The target is a type II toxin-antitoxin system RelE/ParE family toxin.

Target sequence: MTRILKRKDFARWQEGEKLPDAALCKAVQEMENGLIDADLGGHLYKKRVARPGGGKSGGYRTLLSARIGSRYAFLHGFPKSDKANVTQGEKKALQFAGKVLLNLSAEALSKALQSGVLLEVSCEQDH

Starting nanobody, numbered sequentially along the chain: EVQLVESGGGVVQPGGSLRLSCVASRIIFRLDVMAWYRQTPGNQRDWLATILSGGSTDYADSVKGRFTVSRDNAKNTVYLQMNSLRPEDTALYYCRDAVFGYWGQGTLVTVSS

This is the structural model for those sequences.
């Protein structure tokens, strides 16, 4: 089953950019089908997402997401028109962070969600 | 939620040394990936060093050989030993929980003659 997590600092950036959770859900759906913008190694991926109402040149943001199986963690978002690059050291730190987050035990994950240090993205299911 | 408090900043002459501390409190989760950053006015925070709970470390090229990160897991404390300090090391230094993205408030280091 697909599980989509985001860090609280990512959620704050997301809110400031007016990027809806629906954009994250669509990004994950595309990634499940093999559509990624870059594989950074260490389970870390770049993915571009469209903002509603953004138009051709102004509506995209680049995100970094960790992925292990069908579990995802959104870790970082880049400013509009950024080359979406991180330094080697930042990439390594994000790779380790993603591995830790996506390998949390069920108990640890429940505590993280309850405390609000992690947030889960709920995507509407189709019946 | 975890709270990170940096200390040990101050004014030092070029060539001098300082040791920064980052004490974590209100810990719910083991601090698996901790990092040090620094920031000058008008610039992004620059990554300096990472330390894993098992002790493995990594450093930015600009500080490799001069800075050493270490940790004391029993005290939930991470250290940054800074040697051979230069005026360009003047910055606000931050500790970060790199897994959950928390930042400390920062401690100021000024290197001037």
């Amino acid at each position: 089953m697909t599980r989509i997590l985001k860090r609280k600092d990512f959620a704050r950036w997301q809110e400031g950019e007016k990027l809806p959770d629906a954009a994250l859900c669509k990004a994950v759906q595309e990634m499940e089908n093999g559509l990624i913008d870059a594989d950074l190694g260490g389970h870390l991926y770049k993915k571009r997402v469209a903002r509603p109402g953004g138009g051709k040149s102004g509506g995209y943001r680049t995100l970094l997401s960790a992925r292990i199986g069908s579990r995802y963690a959104f870790l970082h978002g880049f400013p509009k028109s950024d080359k979406a690059n991180v330094t080697q050291g930042e990439k390594k730190a994000l790779q380790f962070a993603g591995k830790v987050l996506l390998n949390l035990s069920a108990e640890a994950l429940s505590k993280a969600l309850q405390s609000g240090v992690l947030l889960e993205v709920s995507c509407e299911q189709d019946h | 939620e975890v709270q990170l408090v940096e200390s040990g900043g101050g004014v030092v002459q070029p060539g001098g040394s300082l040791r920064l501390s980052c004490v974590a409190s209100r810990i719910i989760f083991r601090l698996d990936v901790m990092a040090w950053y620094r920031q000058t006015p008008g610039n992004q925070r620059d990554w300096l060093a990472t330390i894993l709970s098992g002790g493995s470390t990594d450093y930015a090229d600009s500080v490799k050989g001069r800075f050493t990160v270490s940790r004391d897991n029993a005290k939930n404390t991470v250290y940054l030993q800074m040697n051979s300090l230069r005026p360009e090391d003047t910055a606000l230094y931050y500790c970060r929980d790199a897994v959950f993205g928390y930042w400390g408030q920062g401690t100021l280091v000024t290197v001037s003659s």

All structures here, and all gains and losses in binding, are computed rather than measured.

## Mutant 1: V99G/F100D

V99G/F100D is predicted to weaken binding greatly relative to the starting design, the first running best. In the binder's CDR3 loop, Val99 originally rests against target Val100 and Leu101, and Phe100 against target Leu101, Val117 and Leu118. The mutant has no reliable pose, probably because it removes one nonpolar side chain and offers a charge to a hydrophobic patch.

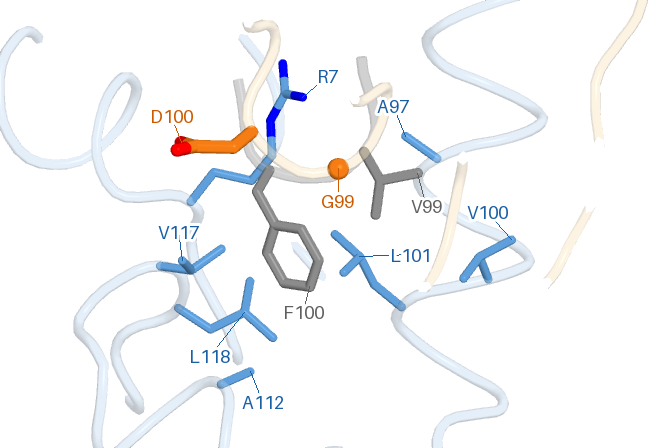
V99G/F100D beside target Val100, Leu101 and Val117, with old side chains gray, new ones orange and target residues blue. Only one of the repeated predictions is pictured each time, with dashes for its possible hydrogen bonds; a bond that most other predictions lack is treated as absent in the text.

## Mutant 2: F100R/G101D

F100R/G101D comes out far behind in the prediction, and its placement is uncertain. Arginine likely suits the hydrophobic patch no better than aspartate. Binder Gly101, which only grazes target Arg7 and Asp9, also gains a charged side chain that may not fit.

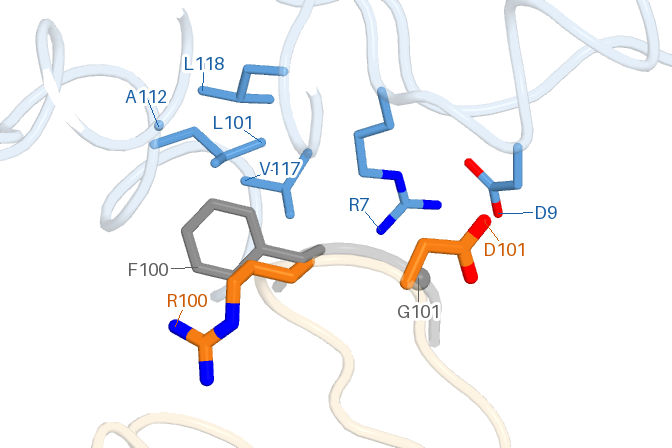
F100R/G101D laid onto the earlier pose, near target Arg7, Asp9 and Leu101.

## Mutant 3: F29S/D58I

With F29S/D58I, predicted binding is much weaker. In the running best, CDR1 Phe29 lies against target Ala108, Lys111 and Ala112, while CDR2 Asp58 forms a salt bridge with target Lys92. Serine lacks the ring and isoleucine the charge, so either loss could explain why no convincing complex emerges.

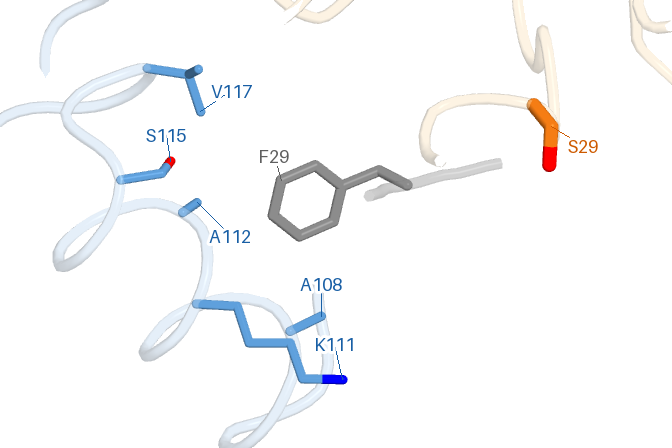
F29S overlaid on the earlier pose, beside target Ala108, Lys111 and Ala112.

## Mutant 4: V33P/F100L

V33P/F100L is computed to be highly unfavorable. In CDR1, Pro33 keeps valine's contact with target Phe96, but binder Leu100 retains only target Val117, losing Leu101 and Leu118. Binder Ile28 and Asp32 also part from target Lys111 and Val100, respectively. Leucine may be too small for the patch, and proline may distort CDR1.

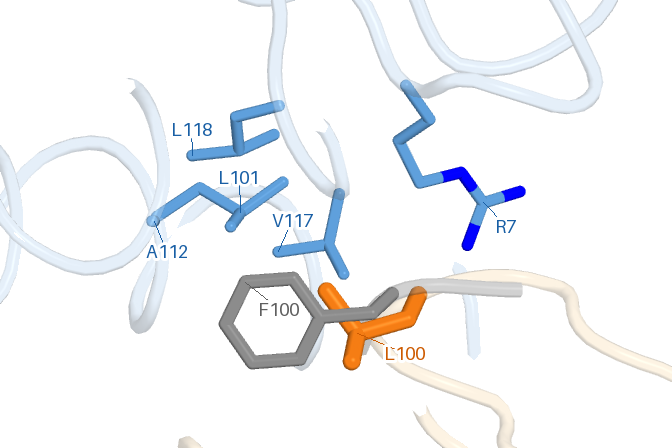
F100L among target Leu101, Val117 and Leu118.

## Mutant 5: F100S/G101F

F100S/G101F is predicted to weaken binding sharply. The aromatic ring effectively moves one place along CDR3, and no dependable pose results. A ring at binder position 101, near charged target Arg7 and Asp9, apparently cannot replace one facing the hydrophobic patch.

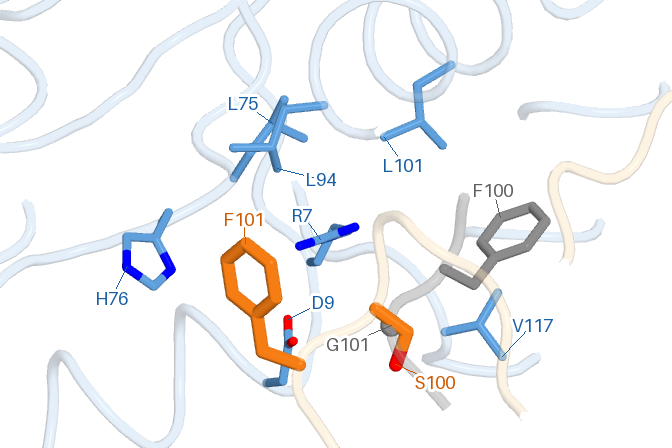
F100S/G101F placed on the earlier pose, with target Arg7, Asp9, Leu101 and Val117.

## Mutant 6: V99G/F100Q

Predicted binding is far weaker for V99G/F100Q, whose contacts cannot be assigned with confidence. Glutamine is uncharged, but its polar amide is probably a poor partner for target Leu101, Val117 and Leu118, while glycine leaves nothing to cover target Val100.

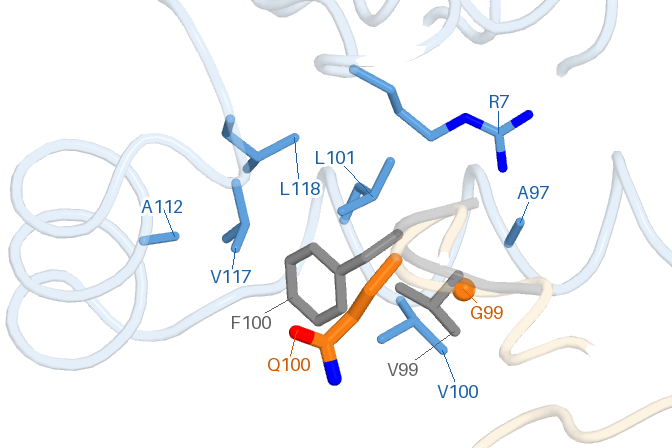
V99G/F100Q on the earlier pose, near target Val100, Leu101 and Leu118.

## Mutant 7: I28S/F100D

I28S/F100D falls far behind in the prediction and yields no settled pose. Serine shortens the CDR1 side chain that leans on target Lys111. Aspartate again replaces the binder's Phe100 ring, and burying its charge among nonpolar groups is likely costly.

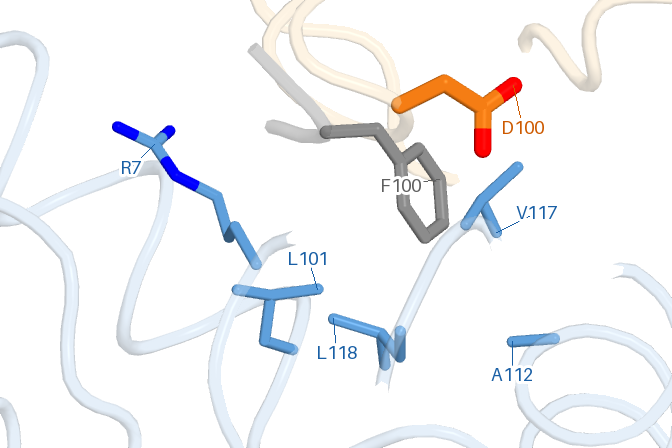
F100D superimposed on the earlier pose, facing target Leu101, Val117 and Leu118.

## Mutant 8: D58K/V99G

D58K/V99G is computed to be strongly unfavorable. The charge reversal removes the salt bridge to target Lys92, and binder Ile28 loses target Lys111. Binder Gly99 keeps the backbone hydrogen bond to target Arg7 but gives up valine's packing against Val100 and Leu101, suggesting that this bond alone is insufficient.

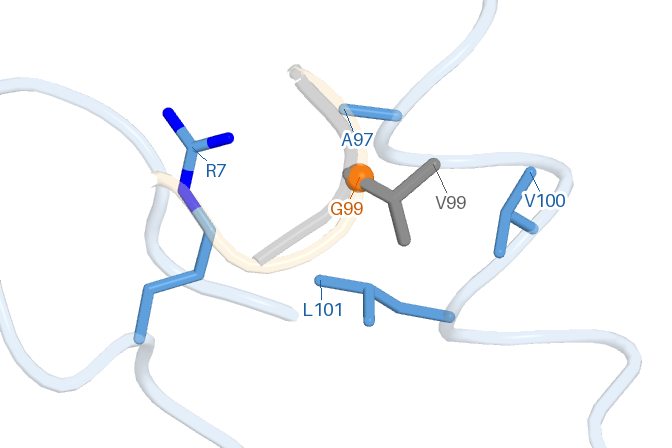
V99G beside target Arg7, Val100 and Leu101.

## Mutant 9: T50A/R96T

T50A/R96T comes out behind in the prediction. CDR2 position 50 loses its light touch on target Ala93. Replacing CDR3 Arg96 removes a like charge near target Arg7, but also a salt bridge to target Asp9. Binder Ile28 leaves target Lys111, and a new salt bridge from binder Glu1 to target Lys8 seemingly fails to compensate.

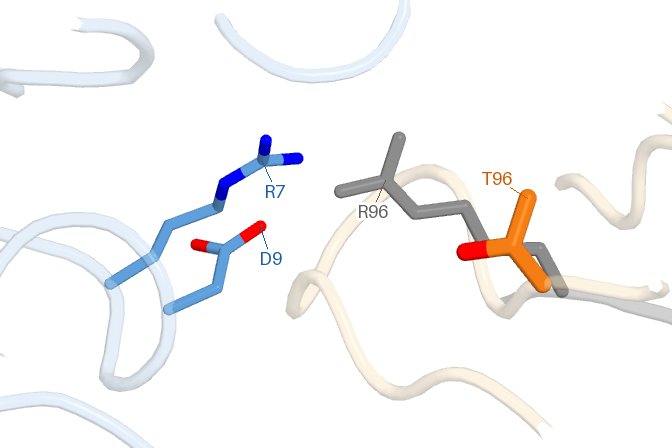
R96T near target Arg7 and Asp9.

## Mutant 10: F29Y/R96S

F29Y/R96S is predicted to strengthen binding and becomes the running best. Binder Tyr29 meets target Val117 in place of phenylalanine's helix contacts, while Ser96 has no lasting partner. Binder Gly101 gains a backbone-to-backbone hydrogen bond with target Asp9, and binder Ile28 and Gln44 reach target Val117 and Pro79, respectively. The binder gives up the Asp58 salt bridge and the Val99 hydrogen bond.

Removing arginine may ease repulsion from target Arg7 and let CDR3 settle differently. Mutant 9 also removes it, however, so the replacement residue or the accompanying mutation presumably matters.

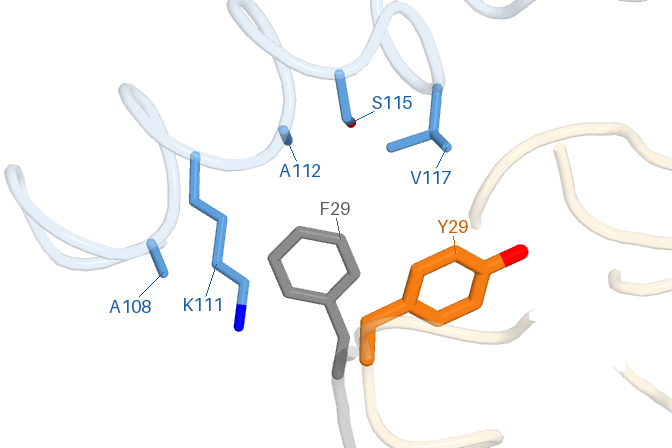
F29Y beside target Ala108, Lys111, Ala112 and Val117.

## Mutant 11: G101I/Y102F

G101I/Y102F comes out far behind the new running best in the prediction. Binder Ile101 presses against target Arg7 and Asp9 but loses glycine's backbone bond, and Phe102 keeps target Val117 while losing Lys8. Binder Trp103 loses its hydrogen bond to target Asp9, and the recent Ile28 and Gln44 contacts disappear. A branched side chain may pry the backbones apart.

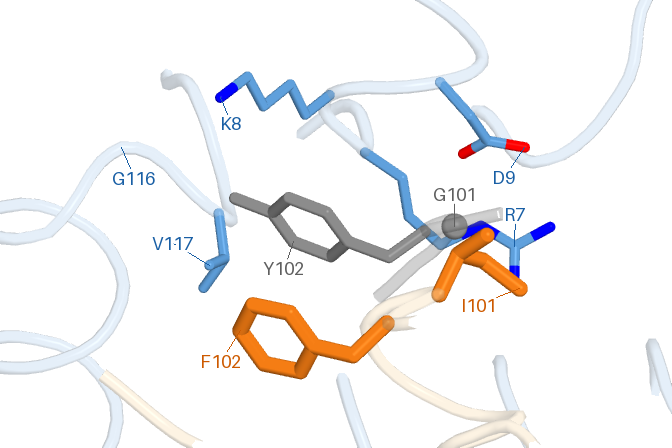
G101I/Y102F with target Arg7, Lys8, Asp9 and Val117.

## Mutant 12: I28S/V99G

For I28S/V99G, predicted binding is much weaker. Binder Ser28 merely brushes target Val117, and Gly99 retains little of valine's packing against target Ala97, Val100 and Leu101. The binder's Asp58 salt bridge returns, but its Gly101 backbone bond is lost, so nonpolar packing may help hold CDR3 in position.

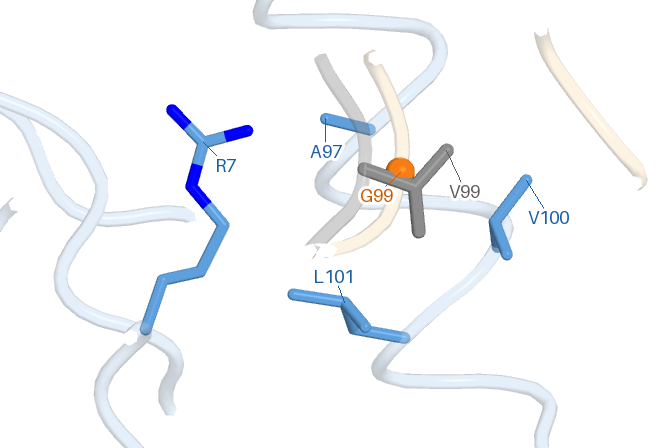
V99G opposite target Ala97, Val100 and Leu101.

## Mutant 13: V99G/F100Q

V99G/F100Q, now added to F29Y/R96S, is again computed to be highly unfavorable. No trustworthy pose emerges, suggesting that the binder still depends on nonpolar side chains covering the patch around target Leu101.

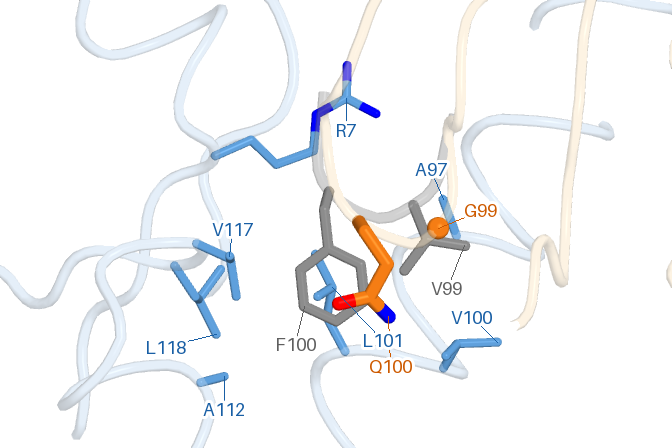
V99G/F100Q laid onto the earlier pose, around target Val100, Leu101 and Val117.

## Mutant 14: S56R/A98F

S56R/A98F comes out ahead in the prediction, and both mutations join the running best. In CDR3, Phe98 keeps alanine's backbone hydrogen bond to target Arg7 and adds packing against target Ala93 and Leu94. Binder Phe100 gains a backbone-to-backbone bond with target Lys8, while Gln44 leaves target Pro79. In CDR2, Arg56 only skims target Phe96, where serine made no stable contact. The ring's added hydrophobic coverage is a plausible explanation, but neither mutation is tested alone.

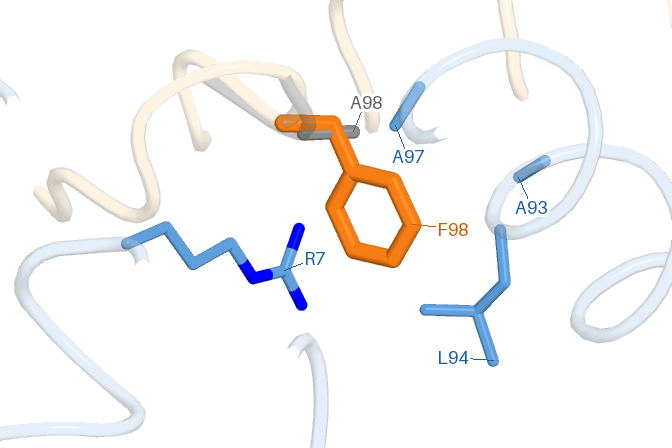
A98F beside target Arg7, Ala93 and Leu94.

## Mutant 15: I28Y/F100G

I28Y/F100G is predicted to weaken binding severely, leaving the pose unresolved. Glycine removes the ring that covers target Leu101, Val117 and Leu118, and tyrosine may crowd isoleucine's place beside target Val117. The binder's new Phe98 evidently cannot offset the pair.

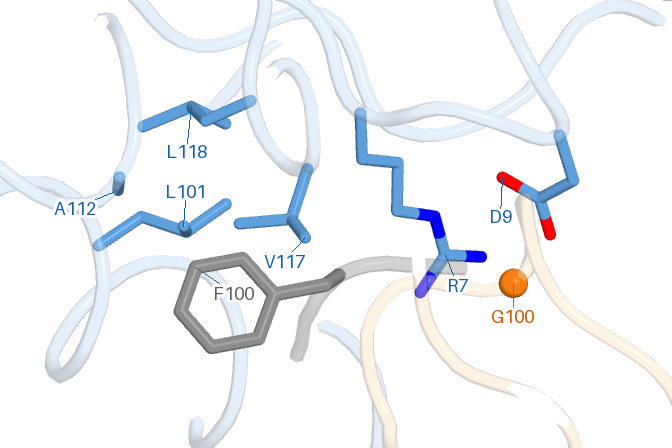
F100G on the earlier pose, opposite target Leu101, Val117 and Leu118.

## Mutant 16: V33L/G101N

Predicted binding is far weaker with V33L/G101N, and no clear arrangement is found. Leucine lengthens the side chain facing target Phe96. Asparagine, although polar, may disturb the close backbone pairing of binder Gly101 with target Asp9.

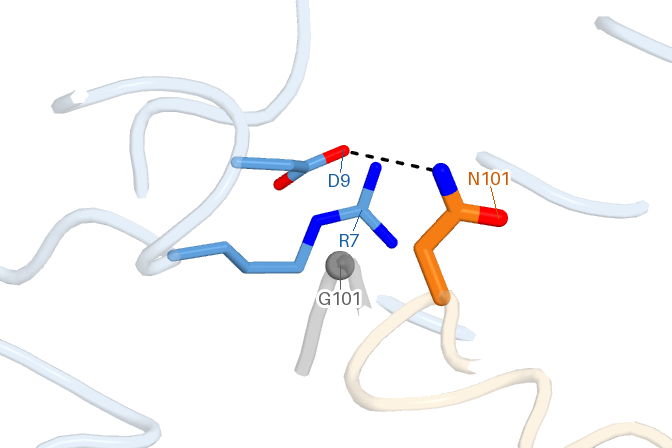
G101N near target Arg7 and Asp9.

## Mutant 17: V33I/G101W

V33I/G101W is computed to be very unfavorable. Isoleucine adds just one carbon beside target Phe96, whereas tryptophan adds a double ring where glycine bonds to target Asp9. Crowding is plausible, but without a reliable pose the contacts cannot settle the cause.

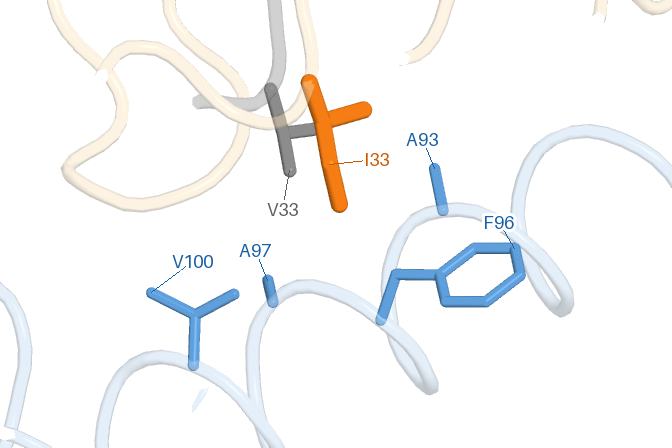
V33I near target Ala93, Phe96 and Val100.

## Mutant 18: L52Y/V99Y

L52Y/V99Y lands far behind in the prediction and cannot be placed confidently. CDR2 Leu52 already meets target Phe96, and binder Val99 sits against Ala97, Val100 and Leu101 of the target helix. Tyrosine may be too bulky or too polar for either site.

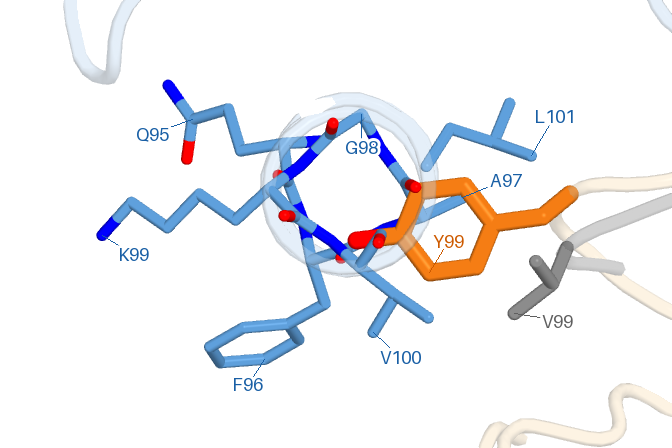
V99Y overlaid on the earlier pose, against target Ala97, Val100 and Leu101.

## Mutant 19: D58S/G101Y

D58S/G101Y is predicted to weaken binding greatly and gives no credible pose. Binder Asp58 has only glancing contact with target Gly89 and Lys92 in the running best. Tyrosine may obstruct the backbone bond to target Asp9, consistent with the other replacements of binder Gly101, although none is tested alone.

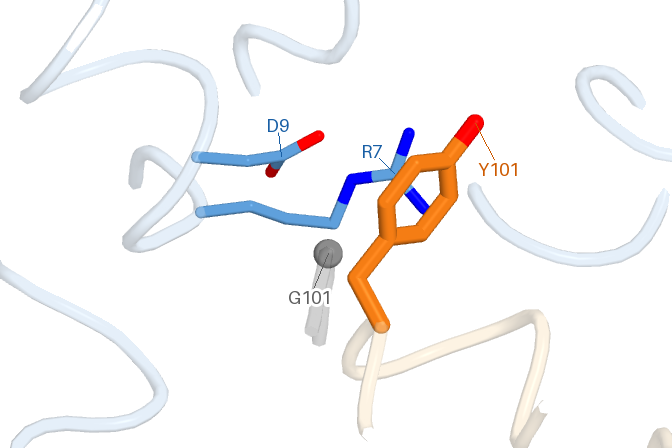
G101Y beside target Arg7 and Asp9.

## What the predictions favor

The overall best is mutant 14, carrying F29Y/S56R/R96S/A98F. Its interface is modelled with confidence, and its predicted binding is much stronger than that of the starting design.

Final sequence: EVQLVESGGGVVQPGGSLRLSCVASRIIYRLDVMAWYRQTPGNQRDWLATILSGGRTDYADSVKGRFTVSRDNAKNTVYLQMNSLRPEDTALYYCSDFVFGYWGQGTLVTVSS

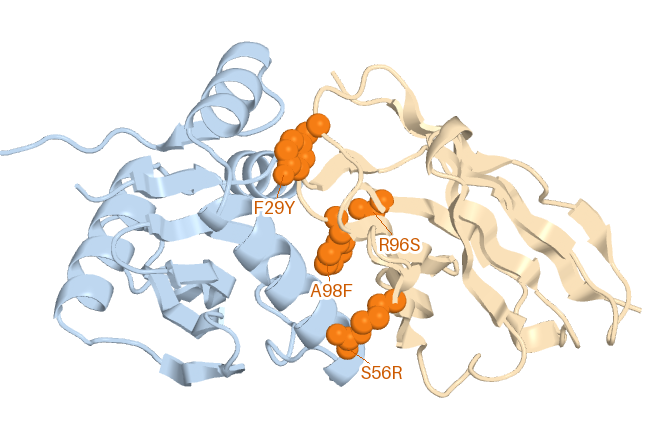
The final complex, with the target pale blue, the binder pale orange and side chains that differ from the start as orange spheres.

The predictions favor a hydrophobic CDR3 with side chains sized to their sites. Binder Phe98 covers target Ala93 and Leu94, compact Val99 meets target Ala97, Val100 and Leu101, and Phe100 spans target Leu101, Val117 and Leu118. The loop's backbone hydrogen-bonds to target Arg7, Lys8 and Asp9, an arrangement that seems to need glycine at binder position 101 and accommodates a small serine at 96. Binder Tyr102 and Trp103 add contacts with target Lys8 and Asp9, respectively.

Around this core, the favored design keeps nonpolar or aromatic support: binder Ile28 on target Val117, Tyr29 now on target Leu104 and Ala108, and Val33 and Leu52 on target Phe96. Framework Tyr37 and Trp47 meet target Glu90.

Because the mutations come in pairs, individual preferences remain inferences. Together, the predictions favor keeping the binder's packing and backbone bonds intact, and avoiding glycine or tyrosine at 99, smaller, polar or charged replacements for Phe100, and added side chains at 101.